Reading an Interface on Nuclear Transport Factor 2, One Edit at a Time

The surface in question lies at the start of the target chain, where a helix offers a greasy stripe edged with charge. Nearby strands and loops complete the patch. The target is nuclear transport factor 2 from Peronosporaceae, a relative of the proteins that carry Ran into the nucleus, and the binder is a minibinder of 71 residues. Structures and binding effects alike are computed, not measured: each effect comes from how a structure prediction model scores the interface.

Target sequence: MSAEDVAKAFVQHYYTTFDTNRAGLASLYQDVSNLSWEGQMQTGQQAIVAKLQGLPAVRHEFPTVDIQPSTSGNAMIIFVQGKMQIEDNNPIQFTQVFQLVAHQPGQYYIHNDVFRLQYG

Starting binder sequence: SPSSSSSFFDMLDLADRSVRRRGLYEVPFEEAVREVMRILRENGFINVDAGFLRAFLKMIIERIREERRRQ

Backbone model:
Amino acid sequence: MSAEDVAKAFVQHYYTTFDTNRAGLASLYQDVSNLSWEGQMQTGQQAIVAKLQGLPAVRHEFPTVDIQPSTSGNAMIIFVQGKMQIEDNNPIQFTQVFQLVAHQPGQYYIHNDVFRLQYG
Amino acid sequence: SPSSSSSFFDMLDLADRSVRRRGLYEVPFEEAVREVMRILRENGFINVDAGFLRAFLKMIIERIREERRRQ
């Protein structure tokens, strides 16, 4: 199973879960995971999930996904660009970068997660 | 454990391994979907979205066929 296959499946799963069952994201993060949300750092599964669950209702559209595997083959960078509709407001552009890290082939978790809104 | 992957990635790995080891890239697609879903359920993955699994299996079966053409 290639890094591209994993990344495509992950992105679809991540935003579907975020928008419909956000608590389900907890299993994707570990105690060593980091989230930077508009520059606000959260470290560890519990803090990250608490931050995400505190956000209002959202719907993601993510037409742009770029994937680069690491030279070691045990990590990959996933760059996402799309639009995020917060409640009934007009959609806002966002960029999100994930680093997936594997302890063994096929056994990934989100190690780094960086989210930014794009101001017009 | 802190070093374990999430169950989502374990499910993807099991689905991929099942397709490869059972030759499900050579059977009708709907049969492959049914068999993989059965295996996933037997291994504790009971809430897998069928639409998601179909899209994933289409992707990996095409990649496996391409790999085999290069051999």
């Amino acid at each position: 199973m290639s890094a591209e296959d994993v990344a495509k499946a992950f992105v679809q799963h991540y935003y579907t879960t975020f928008d419909t069952n956000r608590a389900g994201l907890a299993s994707l993060y570990q105690d060593v995971s980091n989230l930077s949300w508009e520059g606000q750092m959260q470290t560890g599964q519990q803090a990250i999930v608490a931050k995400l669950q505190g956000l209002p209702a959202v719907r993601h559209e993510f037409p742009t996904v770029d994937i680069q595997p690491s030279t070691s083959g045990n990590a990959m960078i996933i760059f996402v660009q799309g639009k995020m509709q917060i409640e009934d407001n007009n959609p806002i552009q966002f960029t999100q970068v994930f680093q997936l890290v594997a302890h063994q082939p096929g056994q990934y978790y989100i190690h780094n997660d960086v989210f930014r809104l794009q101001y017009g | 454990s802190p070093s374990s992957s999430s169950s989502f990635f374990d499910m993807l790995d099991l689905a991929d391994r099942s397709v490869r080891r059972r030759g499900l890239y050579e059977v009708p697609f709907e049969e492959a979907v049914r068999e993989v879903m059965r295996i996933l359920r037997e291994n504790g993955f009971i809430n897998v979205d069928a639409g998601f699994l179909r899209a994933f299996l289409k992707m990996i079966i095409e990649r496996i066929r391409e790999e085999r053409r290069r051999q």

On the target, the covered helix supplies V6, A9, F10 and H13, with E4, D5 and K8 along its edge. M1 and S2 sit just before it, L28 lies on another helix, and L100, Q107 and Y108 come from strands. The binder answers with two helices. Its helix 1 brings F8, F9, L12 and D16; its helix 3 brings F52, F56, M59, I60 and R63. R63 pairs with the target's E4 and D5. This starting design is the first baseline, and every variant is compared with the baseline of its moment.

The first edit is F52W, on binder helix 3. The predicted effect on binding is neutral, and the baseline stays. F52 packs against the target's A9; W52 reaches Q12 and H13, and its side chain hydrogen-bonds to the backbone of A9. Meanwhile R63 loses its salt bridge with E4. The new contacts may simply offset the lost ones.

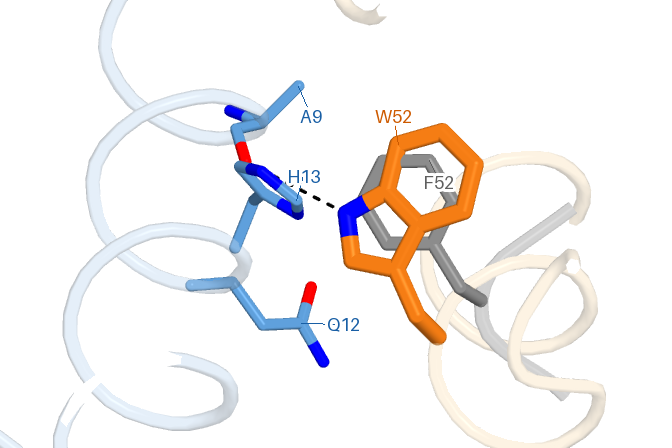
Close-up of F52W near target residues A9, Q12 and H13, with the old side chain in gray, the new one in orange and the target's residues in blue. Throughout, dashed lines are the polar contacts of just the one model drawn; the discussion ignores those that don't recur across predictions.

Next comes F9L, on binder helix 1. This edit is predicted to diminish binding severely, so the baseline is kept. F9 sits among V6, F10, L100 and Y108 of the target. With leucine, the model no longer places the binder reliably, leaving no contacts to interpret. Leucine is greasy but smaller and not aromatic, which probably leaves this pocket poorly filled.

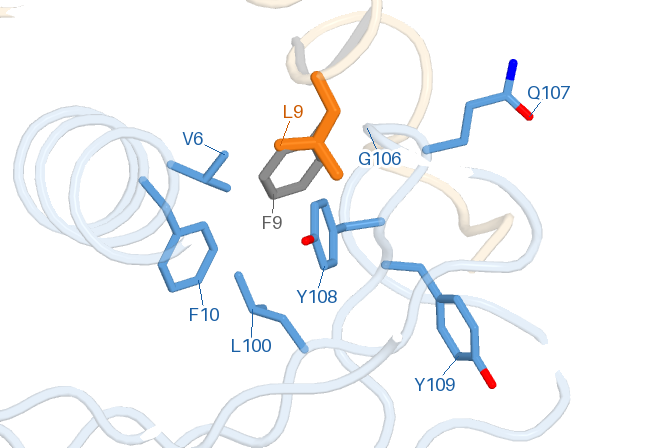
Close-up of F9L, the variant laid onto the earlier design's pose, near target residues V6, F10, L100 and Y108.

P2L changes a residue at the very start of helix 1. Predicted binding is essentially unchanged, and the edit is not carried forward. P2 only grazes the target's Q30 and H103, and L2 grazes Q30 alone. A side chain with so little contact has little to lose, which likely explains the flat result.

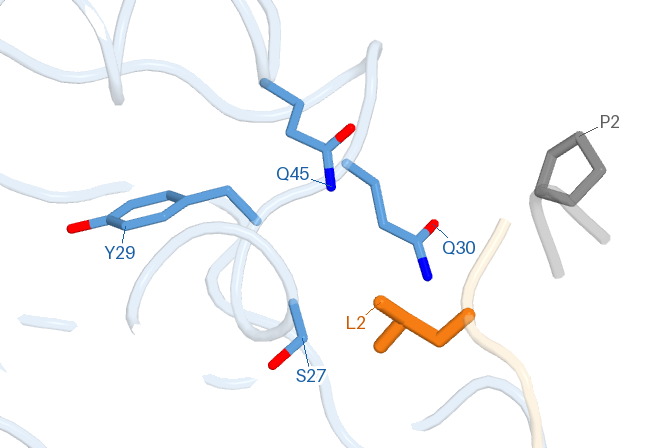
Close-up of P2L, the old binder laid onto the new pose, near target residues S27, Y29, Q30 and Q45.

F52M returns to helix 3, replacing the phenylalanine with a flexible, non-aromatic chain. The predicted effect is negative, and the baseline stands. M52 leaves A9 and packs on Q12. S5 also lets go of Q107, and R63 loses E4, but F52W shows those same losses without a penalty. The likelier cause is local: an aromatic ring seems to suit this spot better.

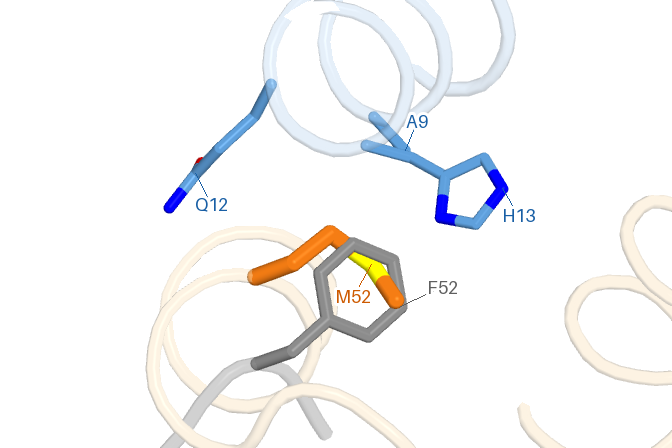
Close-up of F52M near target residues A9, Q12 and H13.

F9H puts a ring back into the pocket around V6, F10, L100 and Y108, but a polar one. It is predicted to weaken binding greatly, and the baseline remains. Once more the pose becomes unreliable, so there are no new contacts to compare. Histidine keeps some aromatic character, yet its polarity probably costs too much among such greasy neighbors.

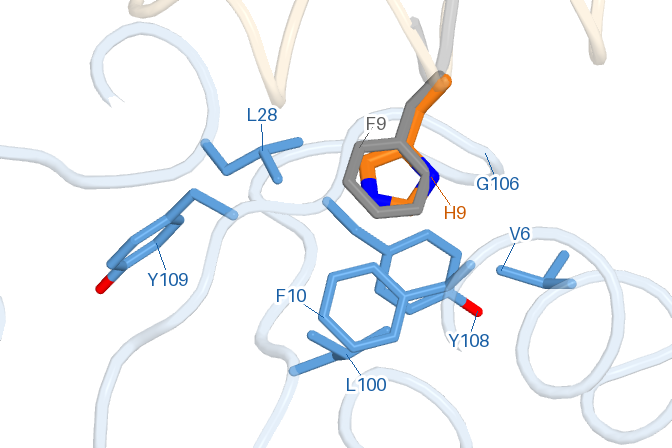
Close-up of F9H, the variant laid onto the earlier design's pose, near target residues V6, F10, L100 and Y108.

I60W enlarges a helix 3 side chain that rests against the target's D5. The model expects weaker binding, and the edit is dropped. W60 keeps D5 and adds M1, while S6 gains a hydrogen bond to Q107. Elsewhere, F9 loses L100 and M59 loses D5. The bulkier tryptophan may gain its own contacts at its neighbors' expense.

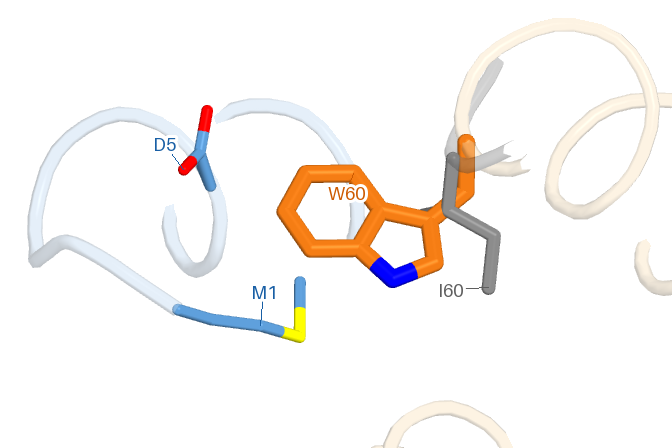
Close-up of I60W, the old binder laid onto the new pose, near target residues M1 and D5.

L12M swaps one greasy side chain for another in the middle of the helix 1 contact. It is predicted to diminish binding by a large margin, so the baseline does not move. L12 touches both M1 and A9; M12 holds only A9, and S5 loses Q107. Methionine's floppier chain may fit less well, though these modest losses don't fully explain so large a drop.

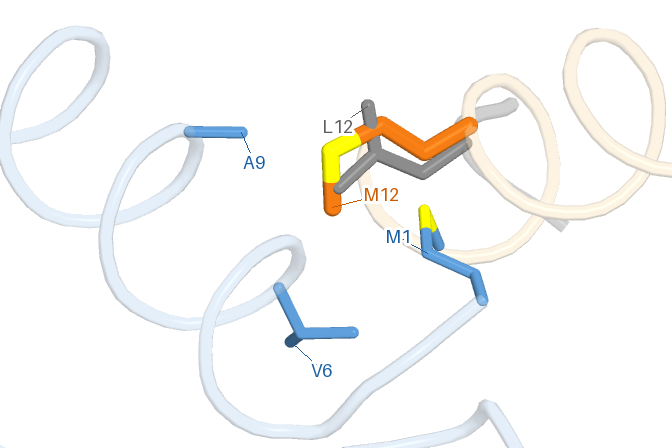
Close-up of L12M near target residues M1, V6 and A9.

F8H alters the neighbor of F9, a phenylalanine packed against the target's A9, F10, H13 and L28. The predicted effect is strongly negative, and the baseline is retained. The binder's placement is no longer dependable, so the new contacts cannot be read. A plausible reason is that histidine is too polar to replace a phenylalanine in such largely greasy surroundings.

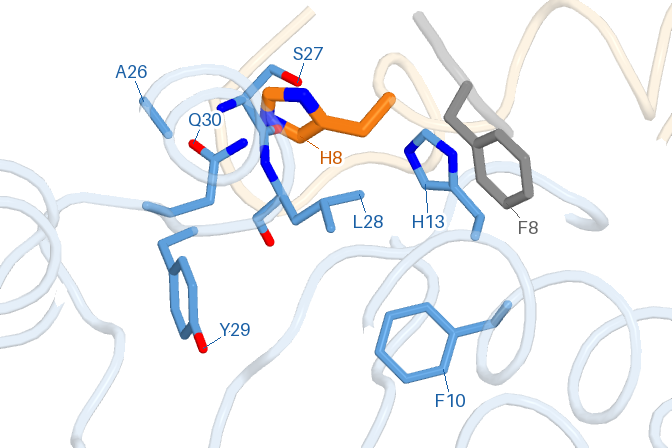
Close-up of F8H, the variant laid onto the earlier design's pose, near target residues F10, H13 and L28.

D10R reverses a charge on helix 1, at a residue that only brushes the target's Q107. This edit is predicted to boost binding, and it is carried forward: the baseline now has R10. Yet the recorded contact is the same light touch on Q107 as before, so contacts don't explain the gain. The change from negative to positive may help at longer range, since the target's E4 and D5 are acidic, but that is only an inference.

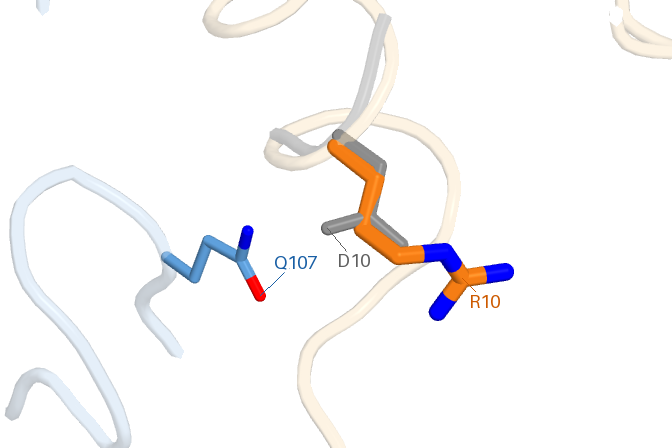
Close-up of D10R near target residue Q107.

F56E, made on the new baseline, places a negative charge in helix 3 where a phenylalanine packs on M1 and A9. Predicted binding falls sharply, and the edit is not kept. E56 still touches A9 but not M1. I60 shifts from D5 to M1, and R63 loses its contacts with S2. A charged side chain is a poor substitute for a greasy ring here, and the acidic D5 nearby may make matters worse.

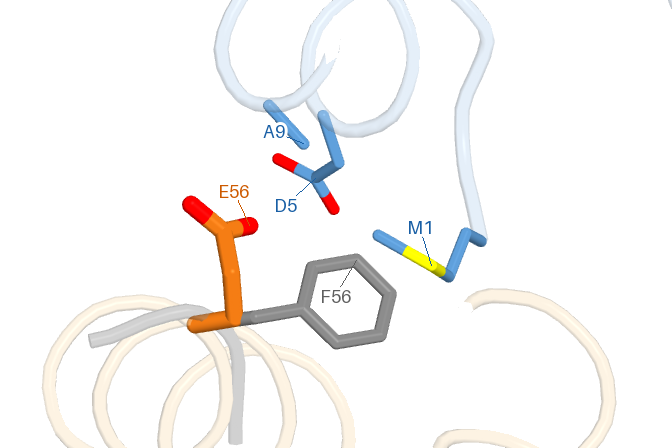
Close-up of F56E near target residues M1, D5 and A9.

D16P introduces a proline within helix 1, at an aspartate that packs on the target's M1. The predicted effect is heavily negative, and the baseline holds. The model loses any dependable placement for the binder. Proline tends to disrupt a helix when placed inside one, and this helix carries F8, F9 and L12, so damage to its shape is the probable cause.

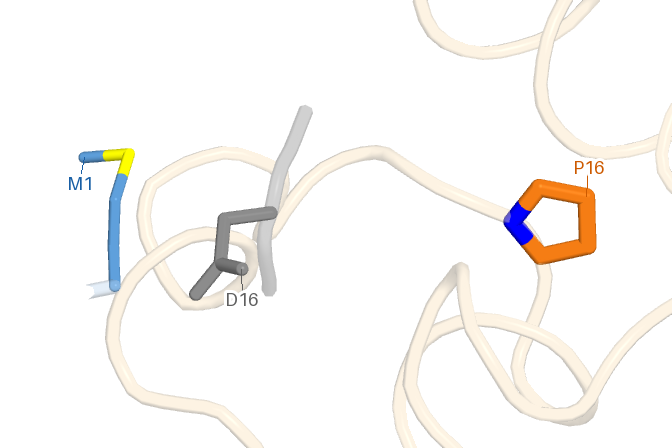
Close-up of D16P, the variant laid onto the earlier design's pose, near target residue M1.

D13E lengthens an acidic side chain on helix 1 without changing its charge. No real change in binding is predicted, and the baseline stays put. D13 lightly touches M1 and Q107; E13 lightly touches M1, P105 and G106. Similar chemistry and equally faint contacts fit a level outcome.

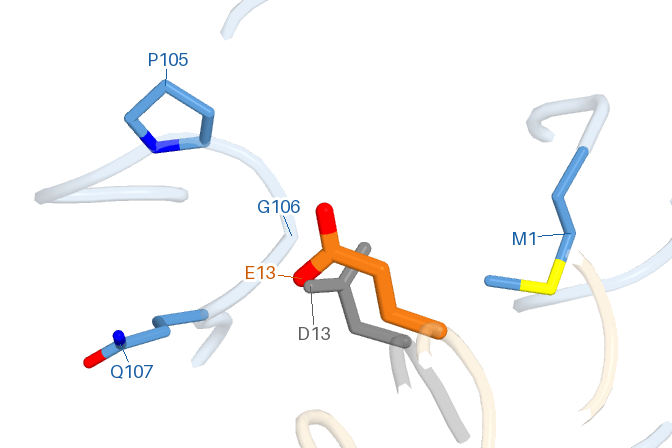
Close-up of D13E near target residues M1, P105, G106 and Q107.

F56Y adds a hydroxyl group to the ring that faces M1 and A9. The model predicts about the same binding, so the edit is not adopted. Y56 keeps A9 but gives up M1, and L12 also loses M1 while D13 picks it up. Keeping an aromatic ring is probably what spares this variant the heavy cost predicted for glutamate at the same position.

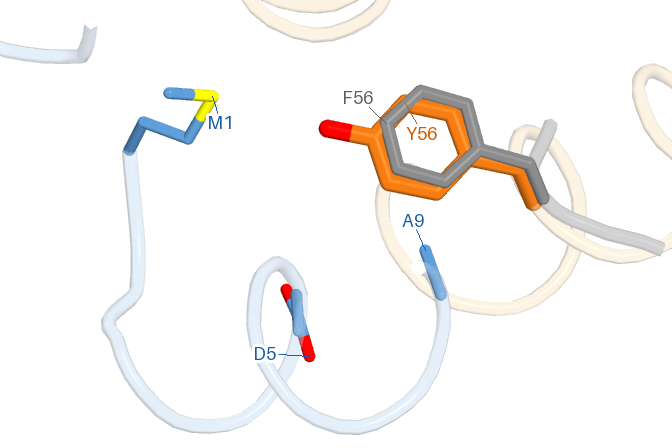
Close-up of F56Y near target residues M1, D5 and A9.

R20L replaces a positive charge farther along helix 1 with a greasy side chain. Its predicted effect is close to nil, and the baseline is unchanged. R20 barely reaches M1, and L20 has no lasting contact with the target. R63 also loses its hydrogen bond to S2, apparently without much cost. The position looks peripheral, which would account for the tolerance.

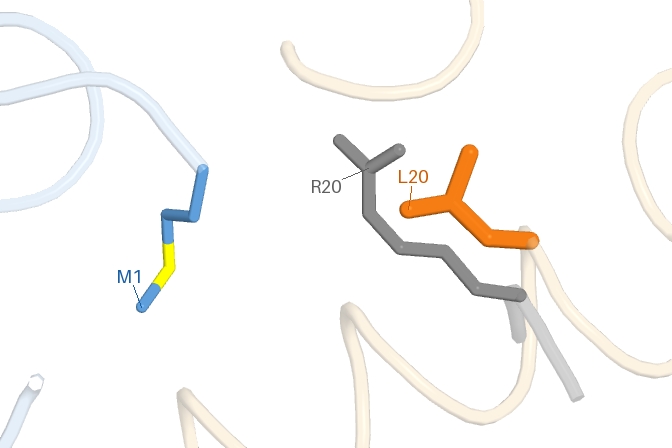
Close-up of R20L near target residue M1.

F8A trims the phenylalanine that packs on A9, F10 and H13 down to a single methyl group. This is predicted to diminish binding drastically, and the baseline stays. The pose cannot be trusted, so no replacement contacts can be described. Alanine is greasy but tiny, so the likely problem is lost bulk. Taken with F8H, this suggests that the position needs both size and greasiness.

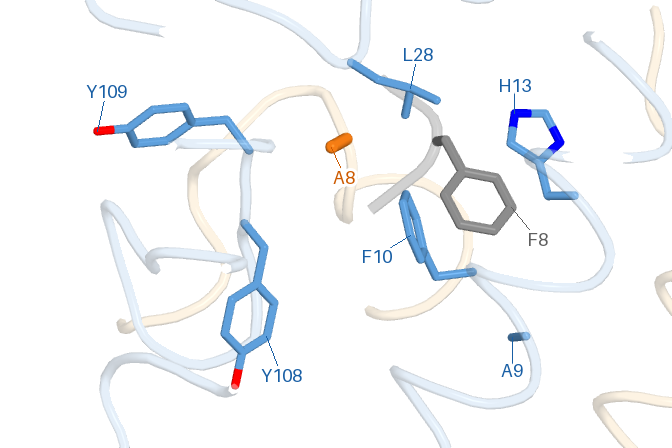
Close-up of F8A, the variant laid onto the earlier design's pose, near target residues A9, F10, H13 and L28.

S1D adds a negative charge at the binder's first residue, in a loop. Binding is predicted to remain about level, and the edit goes no further. Neither S1 nor D1 makes a lasting contact with the target, so a muted response is unsurprising.

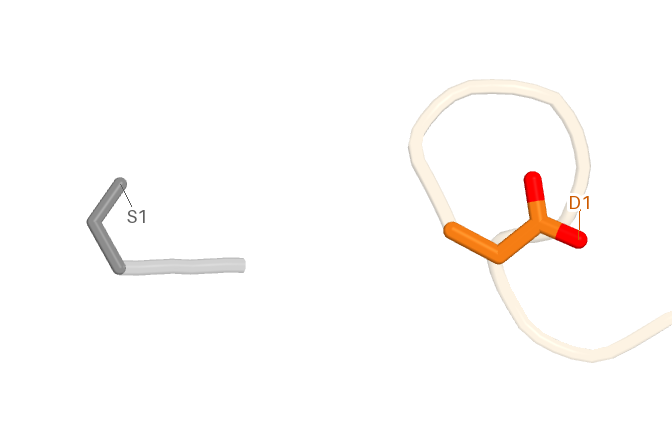
Close-up of S1D, the old binder laid onto the new pose, with no target residue close enough to be drawn.

F9M tests a long, flexible, greasy chain in the pocket formed by V6, F10, L100 and Y108. The predicted effect is severely negative, and the baseline survives. As with leucine and histidine, the model cannot settle on a dependable pose. Methionine has reach but no ring, which suggests that greasiness alone is not enough here.

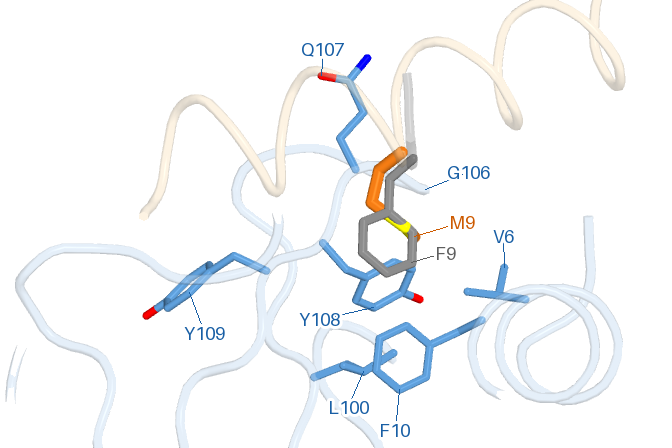
Close-up of F9M, the variant laid onto the earlier design's pose, near target residues V6, F10, L100 and Y108.

L12V shortens the side chain that bridges M1 and A9. Predicted binding is roughly equal, and the baseline is left as it is. V12 keeps M1 and loses A9. On helix 3, I60 lets go of D5, and R63 loses S2 and ends up near K8, a like charge. These changes look unfavorable, so the contacts don't explain why binding holds level; valine's compact, greasy shape may partly compensate.

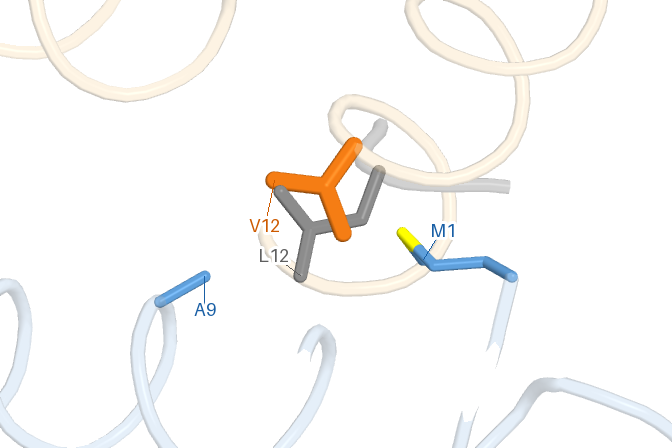
Close-up of L12V near target residues M1 and A9.

D13S swaps the aspartate on helix 1 for a small, neutral serine. The model predicts improved binding, and the baseline takes up S13 alongside R10. The contacts hardly change: D13 lightly touches M1 and Q107, and S13 does the same while also grazing G106. Removing the negative charge may be what helps, an idea consistent with D13E, which keeps the charge and brings no gain.

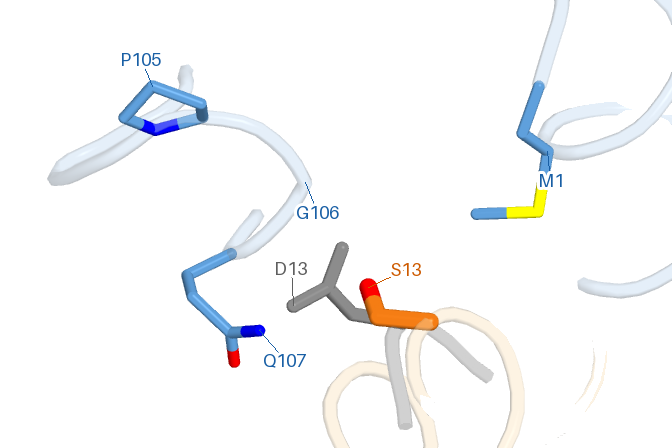
Close-up of D13S near target residues M1, P105, G106 and Q107.

The best design overall is therefore the starting binder with two edits, D10R and D13S. Together they are predicted to improve binding by a large margin over the start.

Final binder sequence: SPSSSSSFFRMLSLADRSVRRRGLYEVPFEEAVREVMRILRENGFINVDAGFLRAFLKMIIERIREERRRQ

In its modelled complex, F8 packs on A9, F10 and H13, while F9 fills the pocket of V6, F10, L100 and Y108. L12 and F56 both cover M1 and A9, and F52 rests on A9 and Q12. R63 keeps its hydrogen bond to S2 and its salt bridges with E4 and D5.

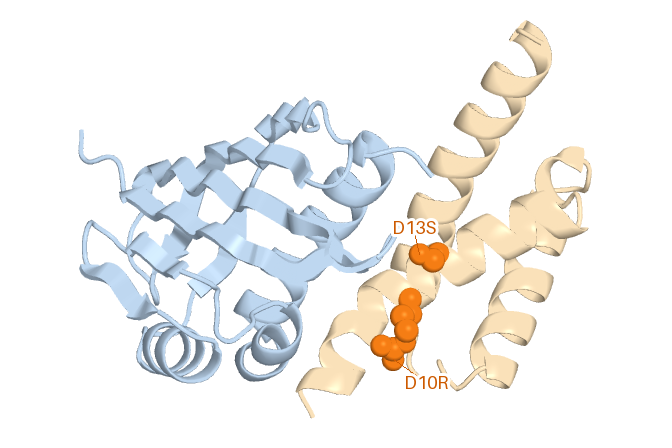
The whole final complex, with the target in pale blue, the binder in pale orange, and the side chains that differ from the start, R10 and S13, as orange spheres.

What does this target want from a binder? The predictions favor a greasy, aromatic core on helix 1. Position 9 calls for phenylalanine: leucine, methionine and histidine all fare far worse. Position 8 also wants a large greasy side chain, since both alanine and histidine fail there in the model.

On helix 3, aromatic rings suit positions 52 and 56. Tryptophan at 52 and tyrosine at 56 hold level, while methionine at 52 is worse and glutamate at 56 much worse. At 60, isoleucine is preferred to tryptophan. Position 12 accepts leucine or valine but not methionine, a preference the contacts only partly explain.

Around this core, charge seems to matter even where contact is faint. Arginine at 10 and serine at 13 are each predicted to help, and both remove a negative charge from the binder. Longer-range charge effects are a reasonable guess, not an established cause. R63 suits the acidic E4 and D5, although it was never edited, so its own contribution remains untested.

The things to avoid are polar or undersized replacements at 8 and 9, a negative charge at 56, and a proline at 16, inside helix 1. The outer positions 1, 2 and 20 tolerate the single edits tried there, with no predicted gain.